Designing a nanobody against OR486

A leucine sits on a helix of the synthetic protein OR486, a greasy side chain among lysines and glutamates. The starting nanobody gathers three hydrophobic residues around it, while its CDR3 loop reaches a neighbouring strand.

Target sequence: MPSEEEEKRRAKQVAKEKILEQNPSSKVQVRRVQKQGNTIRVELEITENGKKTNITVEVEKQGNTFTVKRITETVGSLEHHHHHH

Starting binder: QVKLEESGGGSVQAGGSLRLSCAASGHTSGILVRGWFRQVPGKEREGVARIIVRTGSIWYADSVRDRFTISQDNAKNTVYLQMNSLKLEDTAIYYCTLLANDIDDDDLTVEVWGQGTQVTVSS

With each chain numbered sequentially, that leucine is the target's Leu20. Every swap below is made in the binder. All structures and binding outcomes here are computed, with nothing measured.

Problem. Binder Arg54 lies against target Glu17 in a salt bridge. What affinity change is expected from arginine 54 to phenylalanine?

Solution. A large predicted decrease. No reliable complex emerges, plausibly because an uncharged ring cannot replace arginine's pairing with the glutamate.

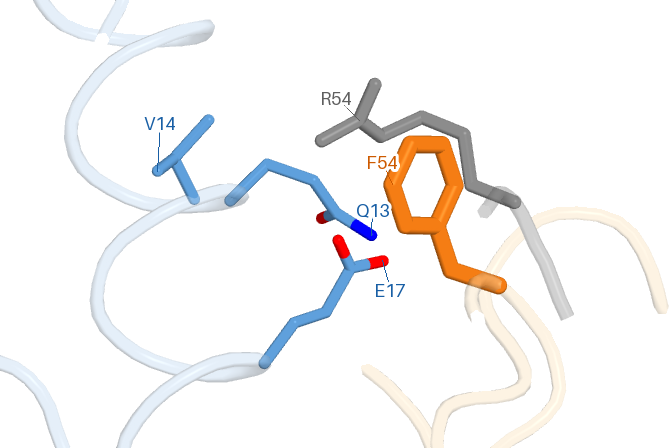
Arginine 54 (gray) to phenylalanine (orange), with target Gln13, Val14 and Glu17 (blue). In every panel, a dashed line is a polar contact in that particular model; only those that persist from model to model count as bonds in the text.

Problem. Binder Ser57 and Asn101 hydrogen-bond to target Glu21 and Lys16 respectively, and binder Leu108 touches target Gln29. Does swapping serine 57 to threonine, asparagine 101 to arginine and leucine 108 to isoleucine damage the interface?

Solution. Yes, predicted binding suffers badly, and the binder's placement becomes uncertain. Arginine may repel the lysine, but the three swaps cannot be separated.

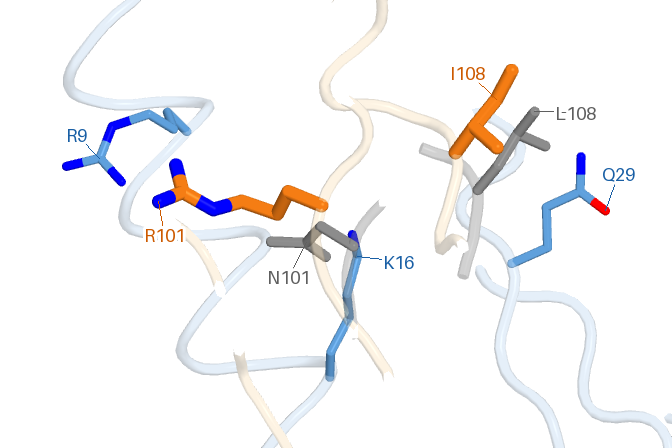
Asparagine 101 to arginine and leucine 108 to isoleucine, with target Arg9, Lys16 and Gln29.

Problem. Our budget covers only improvements. Binder Ile52 rests against target Glu17 and Glu21. Does isoleucine 52 to lysine qualify?

Solution. It doesn't; predicted binding falls steeply, with no convincing arrangement. Lysine looks attractive beside two acids, but this position may need hydrophobic packing against their carbon stems.

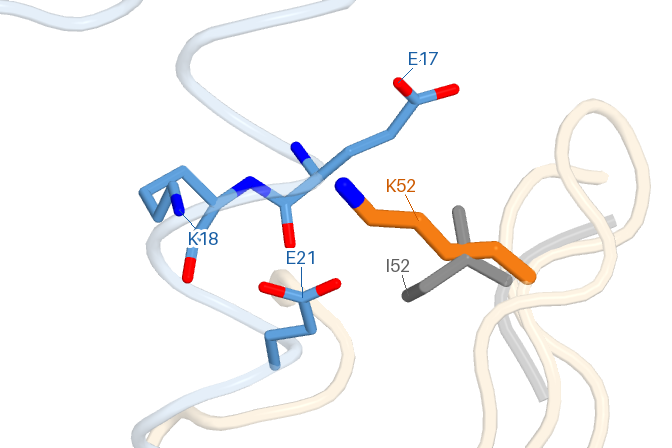
Isoleucine 52 to lysine, laid onto the earlier pose, with target Glu17, Lys18 and Glu21.

Problem. Binder Leu32 touches target Leu20, binder Arg54 pairs with target Glu17, and binder Asp106 pairs with target Lys12 while its backbone bonds to target Lys16. With leucine 32 to glutamate, arginine 54 to histidine and aspartate 106 to tryptophan, is the complex more or less stable?

Solution. Far less stable, by prediction, with no trustworthy structure. Removing two salt bridges and putting charge beside a leucine could all contribute.

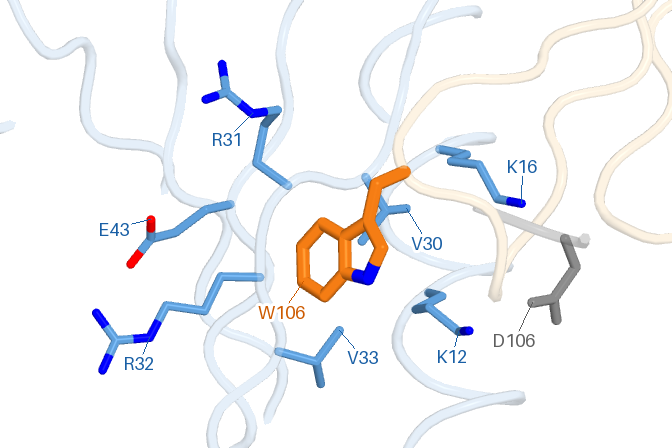
Aspartate 106 to tryptophan, laid onto the earlier pose, with target Lys12, Lys16 and Val30.

Problem. Binder Arg54 and Leu108 meet target Glu17 and Gln29 respectively. Would arginine 54 to histidine with leucine 108 to threonine loosen the nanobody's hold on the target or tighten it?

Solution. Loosen it, in the model. Binder Thr108 hydrogen-bonds to target Gln29, and binder His54 still touches target Glu17, but without a salt bridge. That loss is the likelier cause, since histidine is shorter and mostly neutral.

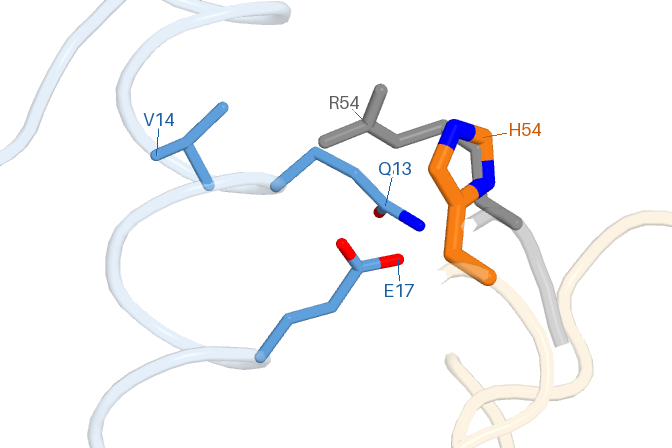
Arginine 54 to histidine, with target Gln13, Val14 and Glu17.

Problem. Binder Asp107 forms a salt bridge with target Lys12 and lies against target Val30, bonding backbone to backbone. Binder Leu108 touches target Gln29. How should affinity change with aspartate 107 to tyrosine and leucine 108 to threonine?

Solution. An increase is predicted, and both swaps carry forward as the best design so far. Binder Tyr107 lies against target Lys12, Val30 and Val33, keeps the backbone pairing and adds a backbone bond to target Gln29. Binder Thr108 also hydrogen-bonds to that glutamine. The ring's broad packing may outweigh the lost salt bridge, though neither swap is tested alone.

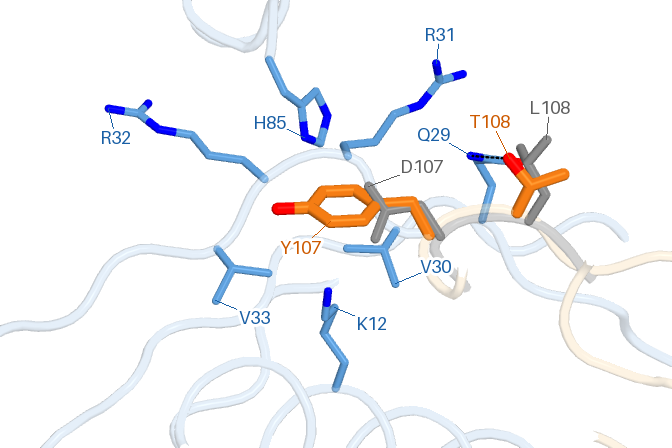
Aspartate 107 to tyrosine and leucine 108 to threonine, with target Lys12, Gln29, Val30 and Val33.

Problem. Binder Ile52 now touches target Glu17, Leu20 and Glu21. Binder Asn101 and Asp106 both bond to target Lys16, the aspartate also to target Lys12. Do isoleucine 52 to leucine, asparagine 101 to tyrosine and aspartate 106 to serine harm the interface?

Solution. Yes, modelled binding suffers severely, leaving no dependable complex. Disturbing the partners of both lysines is one possible reason.

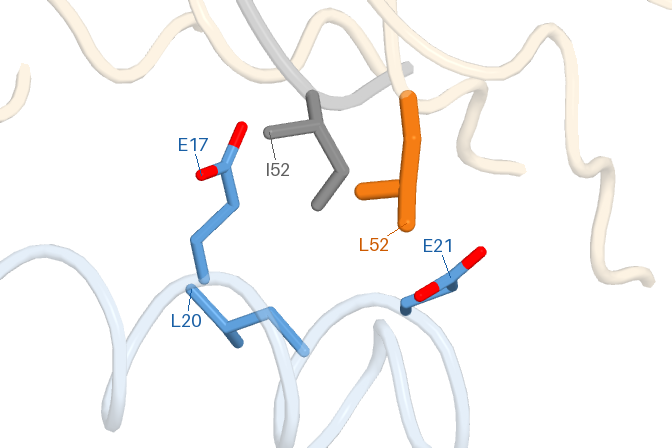
Isoleucine 52 to leucine, with target Glu17, Leu20 and Glu21.

Problem. Binder Trp59 leans on target Pro24. If we pay only for gains, does tryptophan 59 to phenylalanine qualify?

Solution. It doesn't; predicted binding is about flat, and the swap is set aside. The smaller ring still reaches the proline, which apparently suffices.

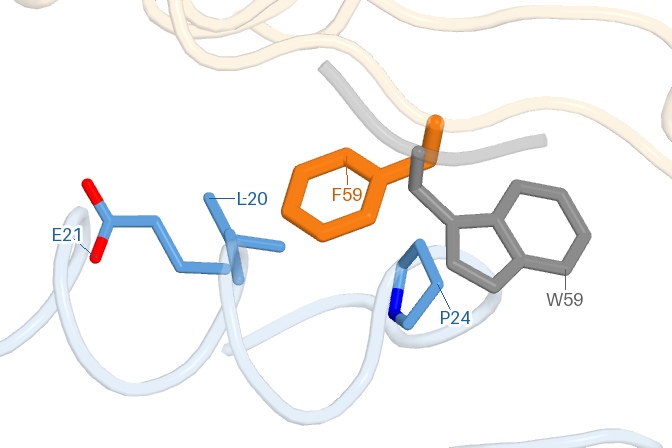
Tryptophan 59 to phenylalanine, with target Leu20, Glu21 and Pro24.

Problem. Binder Asn101 hydrogen-bonds to target Lys16. Would asparagine 101 to serine leave the complex more or less stable?

Solution. Much less stable, as computed. Yet serine keeps the bond, and binder Leu32 gains contact with the same lysine. The contacts do not explain this loss.

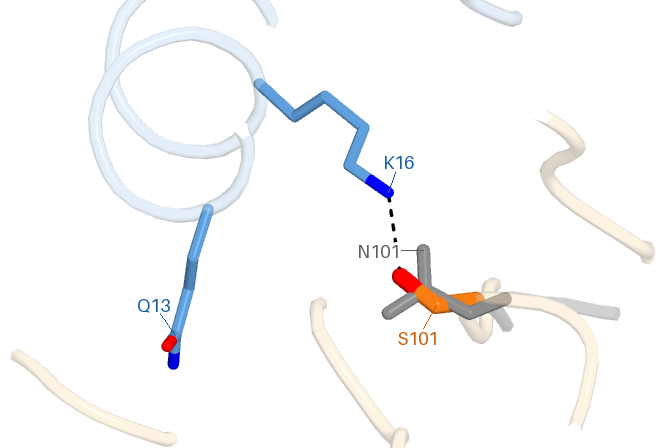
Asparagine 101 to serine, with target Gln13 and Lys16.

Problem. Binder Leu32 touches target Leu20, binder Thr55 grazes target Glu17 and Glu21, and binder Tyr107 covers target Lys12, Val30 and Val33. Would leucine 32 to valine, threonine 55 to valine and tyrosine 107 to leucine make a better binder or a worse one?

Solution. A far worse one, by prediction, with no settled placement. Losing the ring's broad surface may matter, though either valine could share the blame.

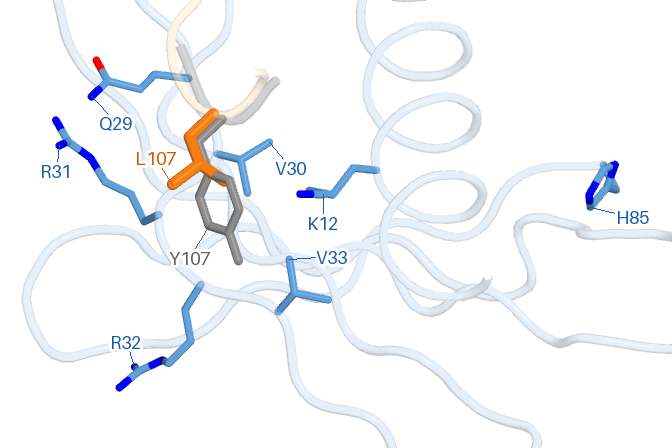
Tyrosine 107 to leucine, with target Lys12, Val30 and Val33.

Problem. Binder Trp59 touches target Pro24, and binder Asn101 bonds to target Lys16. What affinity change do we expect from tryptophan 59 to phenylalanine plus asparagine 101 to serine?

Solution. A large computed decrease. The phenylalanine now touches target Glu21, while the serine keeps the lysine bond. The single swaps point to serine as the cause.

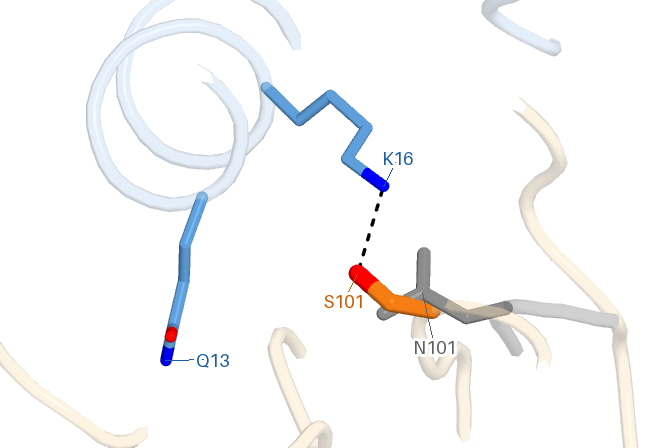
Asparagine 101 to serine in the double swap, with target Gln13 and Lys16.

Problem. Binder Arg54 and Asp106 pair with target Glu17 and Lys12 respectively, while binder Thr55 brushes target Glu17 and Glu21. Do arginine 54 to asparagine, threonine 55 to arginine and aspartate 106 to tryptophan damage the interface?

Solution. Yes, binding is expected to suffer greatly, and no credible complex appears. An arginine one position along seemingly cannot compensate for removing two salt bridges.

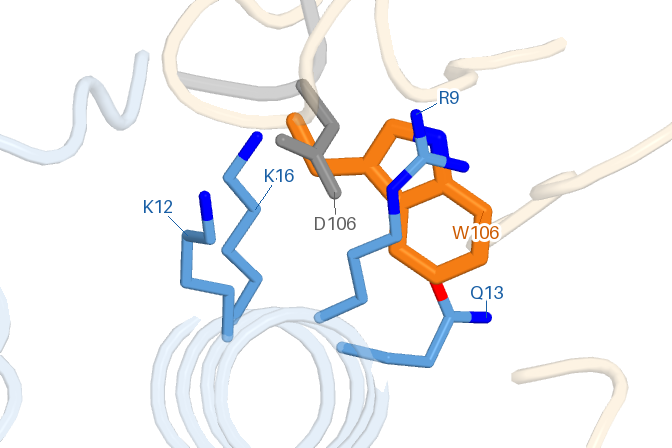
Aspartate 106 to tryptophan, with target Arg9, Lys12, Gln13 and Lys16.

Problem. Binder Leu32 touches target Leu20, while binder Tyr107 and Thr109 hydrogen-bond along the target strand from Val28 to Val30. Do leucine 32 to aspartate, tyrosine 107 to phenylalanine and threonine 109 to aspartate earn a place in our budget?

Solution. They don't; predicted binding drops sharply, and the docking is unclear. Carboxylates beside the target's hydrophobic Leu20 and Val28 are plausible culprits, since shielding charge from water is costly.

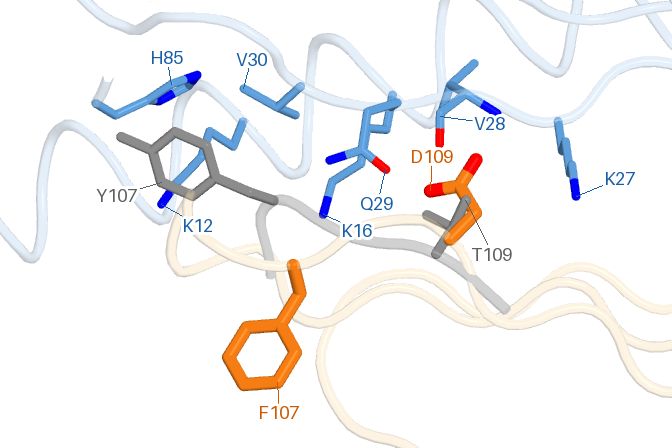
Tyrosine 107 to phenylalanine and threonine 109 to aspartate, laid onto the earlier pose, with target Lys12, Val28 and Val30.

Problem. Binder Val33 and Leu99 both touch target Leu20, and the latter also meets target Lys27. With valine 33 to phenylalanine and leucine 99 to lysine, is the complex more or less stable?

Solution. About equally stable in the model, so neither is kept. Both still touch target Leu20, while the ring reaches target Pro24 and the new lysine bonds to that proline's backbone. Binder Arg50, Ser57 and Trp59 lose packing, perhaps cancelling the gains.

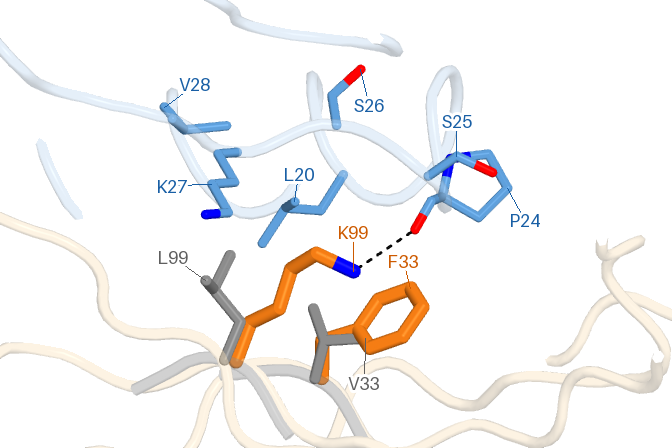
Valine 33 to phenylalanine and leucine 99 to lysine, with target Leu20, Pro24 and Lys27.

Problem. Binder Arg50 rests on target Pro24 and hydrogen-bonds to its backbone. Hypothetically, would arginine 50 to threonine weaken this binder's grip on the target or strengthen it?

Solution. Neither, by prediction, and the best design so far stands. Threonine keeps the packing without the bond, suggesting that the bond is dispensable.

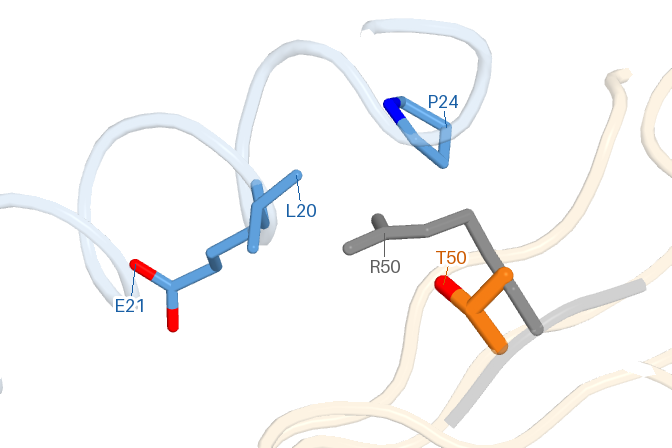
Arginine 50 to threonine, with target Leu20, Glu21 and Pro24.

Problem. Binder Asn101 hydrogen-bonds to target Lys16. What is the expected affinity change for asparagine 101 to leucine?

Solution. A steep predicted decrease, without a reliable structure. Leucine's side chain cannot hydrogen-bond, but serine keeps the bond and also fares badly, so the amide's particular reach and shape may matter.

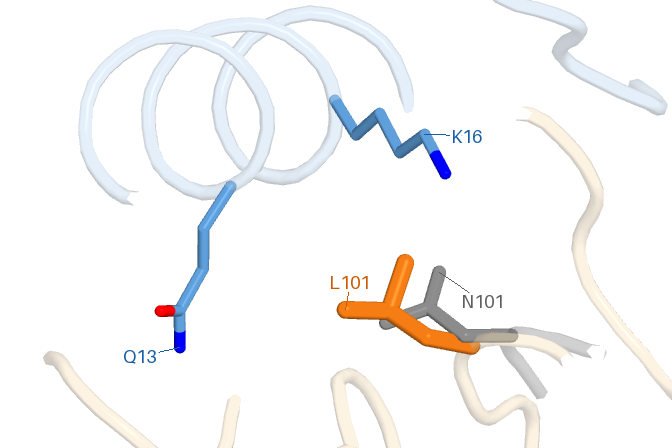
Asparagine 101 to leucine, with target Gln13 and Lys16.

Problem. Binder Arg50 and Trp59 contact target Pro24, and binder Thr108 bonds to target Gln29. Do arginine 50 to threonine, tryptophan 59 to phenylalanine and threonine 108 to isoleucine hurt the interface?

Solution. No, predicted binding benefits, and all three enter the best design so far. Binder Thr50 and Phe59 still touch the proline, while binder Ile108 only skims the glutamine. The first two swaps are neutral alone, so the gain may come from isoleucine or from the combination; the contacts leave it unexplained.

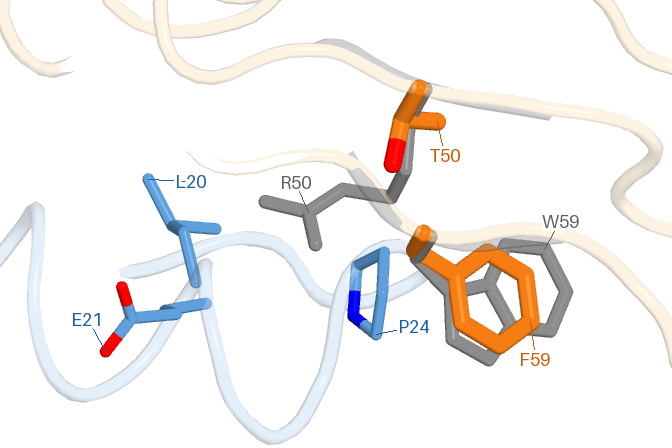
Arginine 50 to threonine and tryptophan 59 to phenylalanine, with target Leu20, Glu21 and Pro24.

Problem. Binder Thr109 touches target Val28 and bonds to its backbone, while its own backbone bonds to target Gln29. On a budget reserved for gains, does threonine 109 to isoleucine qualify?

Solution. It qualifies; predicted binding rises, and the swap is kept. Isoleucine gives up those bonds and nestles against target Lys16 and Val28. Binder Phe37 gains contact with target Pro24, and binder Tyr107 makes a backbone bond to target Gln29, though binder Leu32 leaves target Leu20. A hydrophobic side chain probably suits the valine and the lysine's carbon stem.

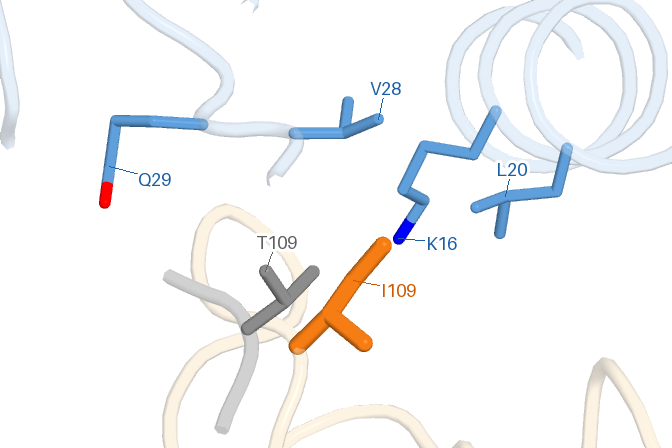
Threonine 109 to isoleucine, with target Lys16, Leu20, Val28 and Gln29.

The best design overall carries Thr50, Phe59, Tyr107, Ile108 and Ile109. It is predicted to bind far better than the start, through a confidently modelled interface.

Final binder: QVKLEESGGGSVQAGGSLRLSCAASGHTSGILVRGWFRQVPGKEREGVATIIVRTGSIFYADSVRDRFTISQDNAKNTVYLQMNSLKLEDTAIYYCTLLANDIDDDYIIVEVWGQGTQVTVSS

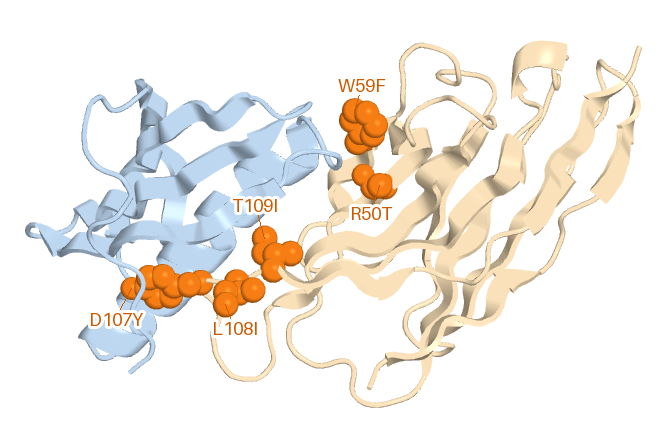
The final complex, target pale blue and binder pale orange, with changed side chains as orange spheres.

What, then, does this target want? Along its helix, the predictions favor hydrophobic packing around Leu20, notably from binder Ile52, bordered by specific polar partners: binder Arg54 for target Glu17, and binder Asn101 for target Lys16. Binder Asp106 also seems worth keeping for target Lys12, although it is only ever changed in company.

Along the target's strand, they favor tyrosine at binder position 107, with its backbone pairing intact, and isoleucine at 109. Binder positions 50 and 59 tolerate smaller side chains that still reach target Pro24. The predictions discourage replacing binder Asn101, removing the charge at 54, putting lysine at 52 and, less certainly, placing acids at 32 or 109.